# A nanobody against a nitrogen fixation-related protein

The target is a nitrogen fixation-related protein from Alphaproteobacteria.

Target sequence: MTGASFRIAVASQNFRTITPHAGKTRRWLVFDCEEDSGAIVPADRLDLPRGMAIHDWGDRADPHPLFEMDAVIVASCGAGFLRRLGRHGVRVAVAATPDPEAEVANFLASGAMQTPFEVYLADTMARAAANHAH

Starting nanobody, numbered sequentially along the chain: QVQLAETGGGLVQPGGARTLSCAASESISGFIVMGWYRQAPGKPRELVAEIAIYGGPEYGDSLKGRFTISRDNAANTVNLQMNNLAPEDTALYYCNAVRARRRGAIEYWGQGTQVTVSS

All structures and binding effects described here are predicted by computation, not measured.

## The binder's CDR2 loop

The first round makes the swap G55I in CDR2, and the variant ranks worse than the starting design. Neither version settles into a reliable position on the target, so contacts cannot explain the difference. The starting design remains the template, the best design so far and the one on which each new swap is made.

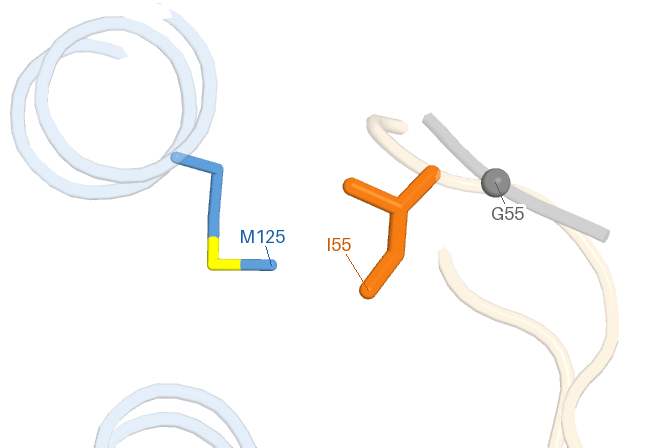
G55I near target Met125, with the old side chain in gray, the new one in orange and target residues in blue. In every panel, a dashed line is a polar contact in that particular model; some don't hold up in repeat predictions, and the text doesn't count them.

E58Y, further along the same loop, ranks better. With Glu58 the binder has no dependable placement, whereas Tyr58 lies against target Arg83 and hydrogen-bonds to it. Tyrosine is a natural partner for arginine, offering a flat ring for the side chain to rest on and a hydroxyl for its polar tip. That pairing probably helps to locate the binder. The Tyr58 variant becomes the template.

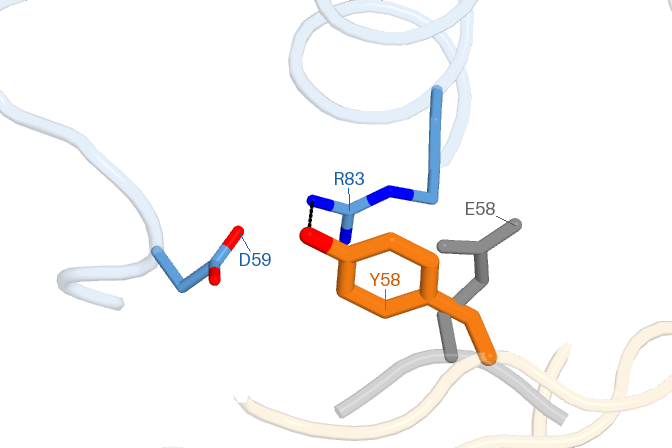
E58Y beside target Asp59 and Arg83.

## Around target Arg87, His88 and Gly89

With G104Q in CDR3, predicted affinity falls steeply. The template's Gly104 only grazes target His88 and Gly89, yet with glutamine there the complex loses its defined arrangement. Glycine fits tight spaces and allows backbone angles that other residues resist, and either property could matter here. Gly104 stays.

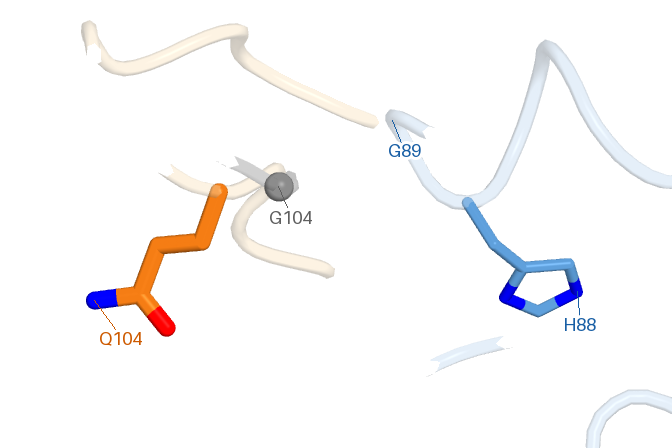
G104Q laid onto the template's pose, with target His88 and Gly89.

The next round tries V98K, also in CDR3, and scores below the template. Binder Val98 rests against target Arg87, while the lysine variant cannot be placed with confidence. A likely reason is that the swap replaces a compact nonpolar surface with a long, positive side chain next to an arginine of the same charge. Valine is retained.

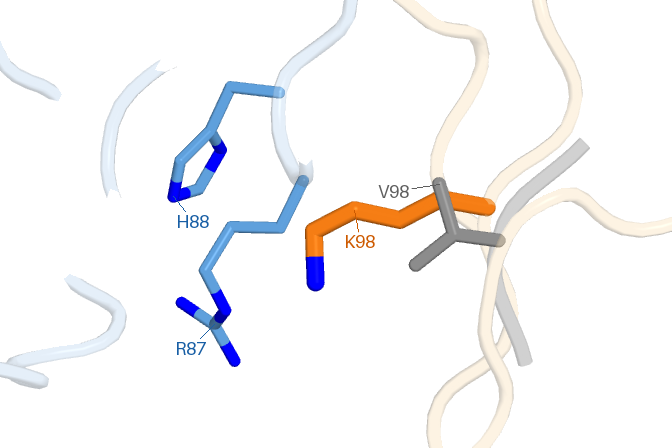
V98K with target Arg87 and His88.

V33Y in CDR1 is predicted to bind worse. Binder Val33 has no persistent contact in this template, and Tyr33 reaches target Arg87 and Leu121. At the same time, binder Tyr54 loses its own packing against Leu121. The added ring may crowd its neighbors and disturb more than it contributes, and the swap is dropped.

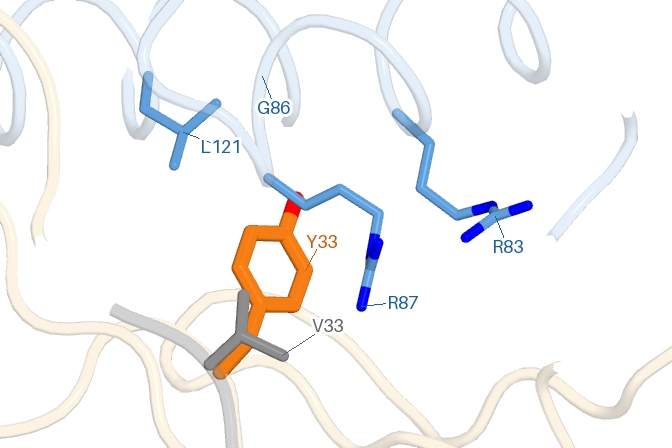
V33Y among target Arg83, Gly86, Arg87 and Leu121.

## Target Phe117 and the arginine pair

A100G in CDR3 ranks worse than the template. The methyl group of Ala100 sits against target Phe117, and glycine keeps only a glancing contact with that ring. Binder Arg102 gains a hydrogen bond, involving backbone, with target Arg91, but this evidently does not compensate. Lost nonpolar packing and a looser loop are both plausible costs, and the template keeps alanine.

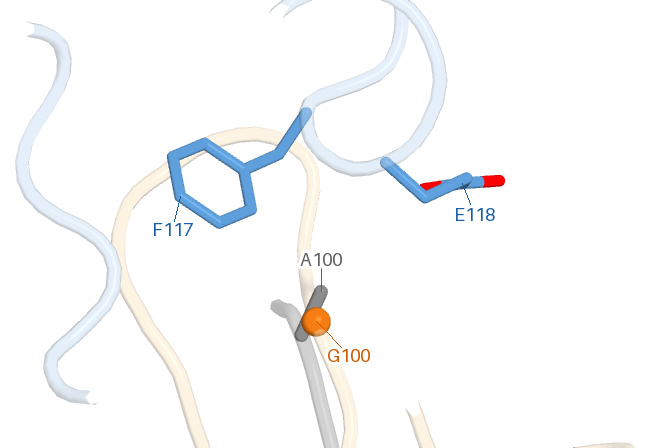
A100G next to target Phe117 and Glu118.

Y58D scores far below the template. The packing and hydrogen bond between binder Tyr58 and target Arg83 give way to a complex with no reliable geometry. Aspartate might seem a good match for arginine, but the original glutamate also leaves the binder unplaced. Both results suggest that this position needs reach and packing surface more than an opposite charge, and nearby target Asp59 may also repel an acid. Tyr58 is kept.

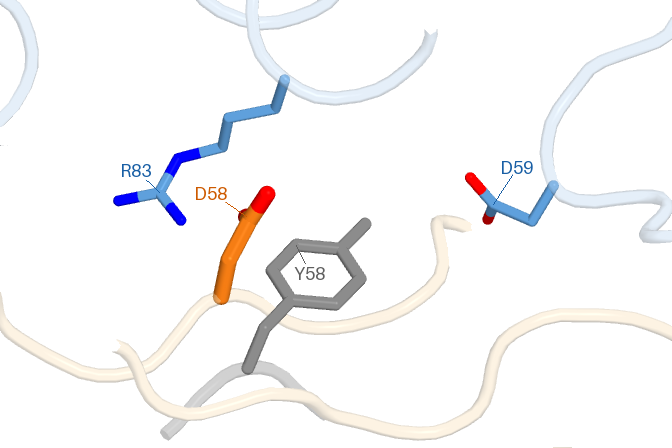
Y58D with target Asp59 and Arg83.

N96K, at the base of CDR3, ranks about level with the template. Binder Asn96 hydrogen-bonds to target Arg87, which Lys96 merely brushes. Other polar links disappear too: the hydrogen bond from binder Tyr37 to Arg87, and both the salt bridge from binder Glu50 and the hydrogen bond from binder Tyr58 to target Arg83. The contacts do not explain why the ranking holds despite these losses. The swap is not carried forward.

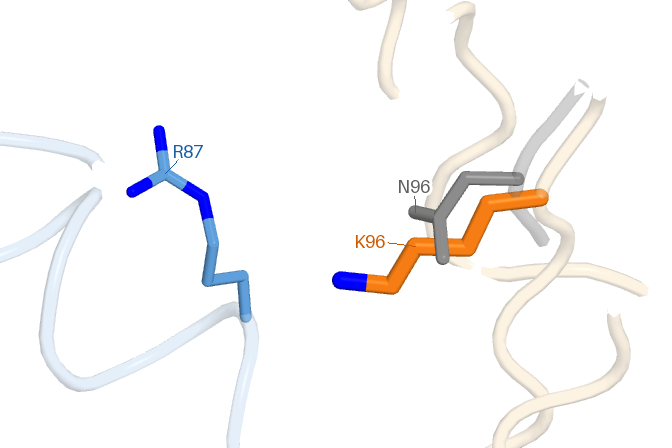
N96K beside target Arg87.

After A100M, predicted affinity is essentially unchanged. Methionine keeps alanine's contact with target Phe117 and extends to target Gly89. Elsewhere, binder Val33, Ile53 and Tyr54 gain packing against target Arg87, Glu118 and Gly86, respectively. In exchange, binder Tyr58 and Glu107 lose their hydrogen bonds to target Arg83 and His88, and binder Trp109 parts from target Ala61. There seems to be room for a long side chain at position 100, although here gains and losses apparently cancel. The template stays as it is.

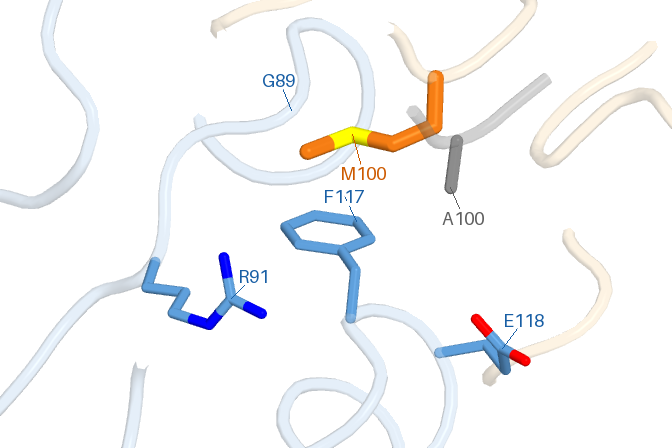
A100M among target Gly89, Arg91, Phe117 and Glu118.

## Contacts near the ends of the target chain

Y54F removes a hydroxyl from CDR2, and the design is predicted to bind worse. Binder Tyr54 lies across target Leu121, Ala122 and Met125. Phenylalanine preserves the contacts with Leu121 and Ala122 but no longer meets Met125. The extra reach or polarity of the hydroxyl therefore appears useful even on this largely nonpolar patch, and tyrosine stays.

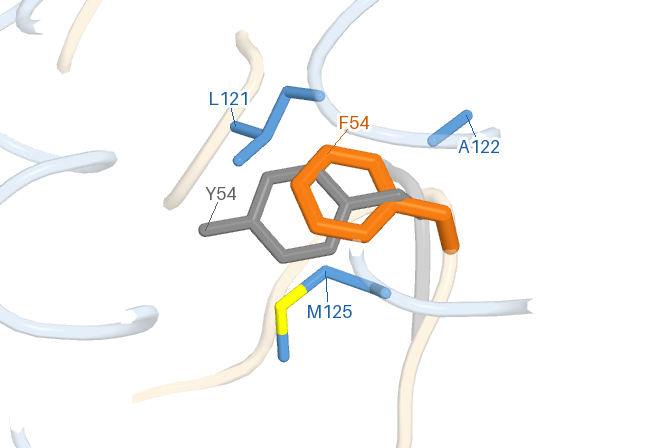
Y54F against target Leu121, Ala122 and Met125.

R103H in CDR3 scores about the same as the template. Binder Arg103 hydrogen-bonds to the backbone of target Ser5 and lies against target Phe6 and Asp70, while the shorter histidine retains only the Phe6 contact. The other interactions may bring little net benefit, as often happens when polar groups can be satisfied by water instead. Arg103 remains in the template.

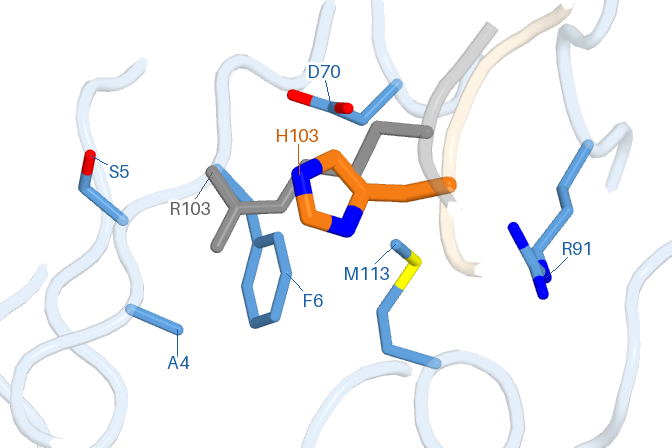
R103H with nearby target residues, including Ser5, Phe6 and Asp70.

## CDR3 beside target Phe117

R101A leaves the ranking about where it was. Arginine and alanine alike make only marginal contact with target Phe117, and the neighboring binder Ala100 picks up packing against target Glu118. Since most of the side chain can be removed with no clear effect, Arg101 probably contributes little to recognition. The swap is not adopted.

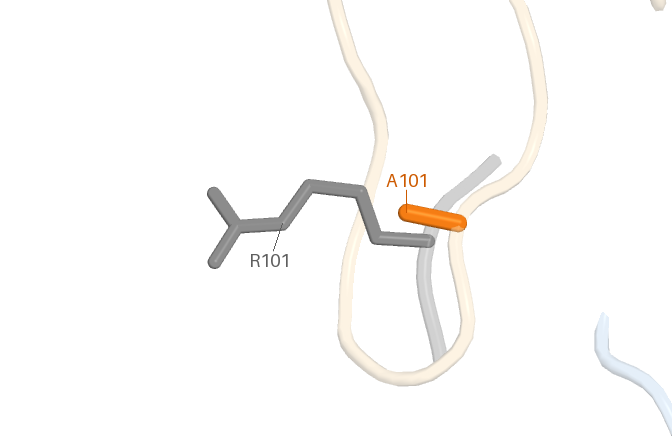
R101A, with no target residue close enough to be drawn.

The next round makes A100K, and predicted affinity rises sharply. Where alanine meets only target Phe117, Lys100 packs against both Phe117 and Gly89 and donates a hydrogen bond to the Gly89 backbone. Binder Val33 now meets target Arg87, and binder Arg103 rests against target Glu68, though it also approaches the like charge of target Arg7. Binder Tyr54 leaves target Leu121, and binder Tyr58 and Glu107 lose their hydrogen bonds to target Arg83 and His88.

Methionine provides the useful comparison, because it reaches the same two target residues without improving the ranking. Lysine's advantage thus probably comes from its terminal amino group finding a backbone carbonyl while its hydrocarbon stem supplies the packing, although the shifts elsewhere may contribute. Lys100 joins Tyr58 in the template.

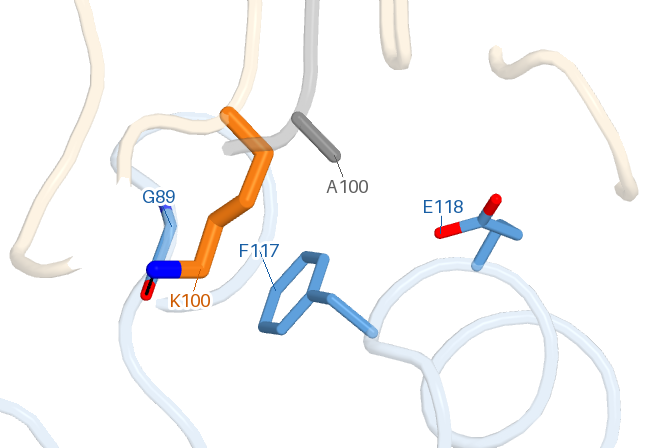
A100K with target Gly89, Phe117 and Glu118.

## The target loop at Asp59 and Ala61

E107Q, near the end of CDR3, scores above the new template. Binder Glu107 forms a salt bridge with target Arg87, whereas the neutral Gln107 hydrogen-bonds to the backbone of target Ala61. Binder Tyr37 also gains packing against Ala61, and binder Ile32 and Glu50 close in on Arg87. Unlike a carboxylate, an amide can donate a hydrogen bond, and it is less costly to withdraw from water. Together with the closer fit nearby, this may outweigh the lost ion pair. Gln107 is carried forward.

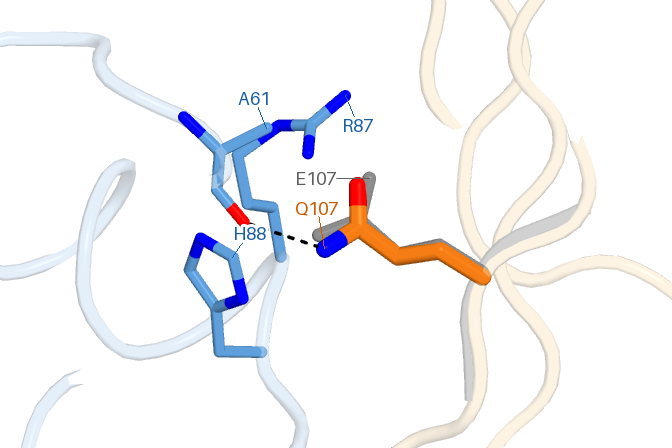
E107Q near target Ala61, Arg87 and His88.

Y58L ranks worse than the template. In that template, binder Tyr58 once again hydrogen-bonds to target Arg83 as well as lying against it. Leucine maintains the packing but cannot form the bond. Unlike the acidic residues seen here in earlier designs, it does support a defined complex, which suggests that packing helps to seat the binder and that tyrosine's ring and hydroxyl add to it. Tyr58 is retained.

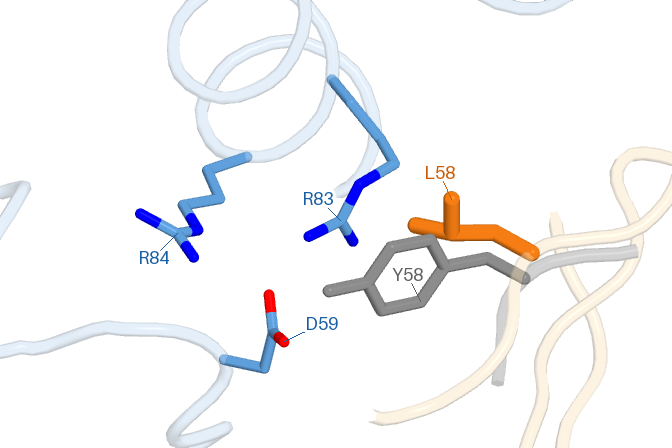
Y58L beside target Asp59, Arg83 and Arg84.

## The interface as a whole

The best design overall is E58Y+A100K+E107Q. It ranks far better than the starting nanobody, and its interface is modelled with confidence.

Final sequence: QVQLAETGGGLVQPGGARTLSCAASESISGFIVMGWYRQAPGKPRELVAEIAIYGGPYYGDSLKGRFTISRDNAANTVNLQMNNLAPEDTALYYCNAVRKRRRGAIQYWGQGTQVTVSS

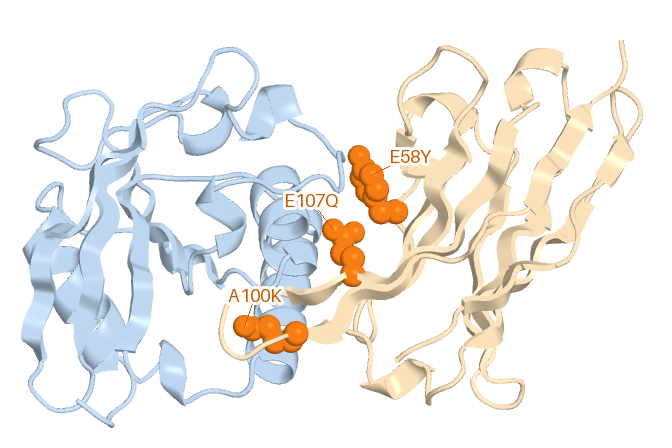
The final complex, with the target in pale blue, the binder in pale orange and the side chains changed by E58Y+A100K+E107Q as orange spheres.

The predictions favor a binder that surrounds the target's helical arginines, Arg83 and Arg87. Binder Glu50 forms salt bridges with both, although no round tests it. Against Arg83, binder position 58 does best with tyrosine, which both packs and hydrogen-bonds. Arg87 is met by the binder's aliphatic Ile32, Val33 and Val98 and by a hydrogen bond from Asn96.

Around this center, the predictions favor side chains that reach the target's backbone: lysine at binder position 100, lying along target Phe117 and bonding to Gly89, and neutral glutamine at 107, bonding to target Ala61. They also prefer tyrosine at binder position 54, against the target helix bearing Ala122, and glycine at 104, whose neighbor Ala105 pairs backbone to backbone with target His88. Binder positions 96, 101 and 103 tolerate the swaps tried.

The binder changes to avoid, by these predictions, are an acid at 58, a positive charge at 98, added bulk at 33 or 104, removal of the side chain at 100, and purely nonpolar replacements for the tyrosines at 54 and 58.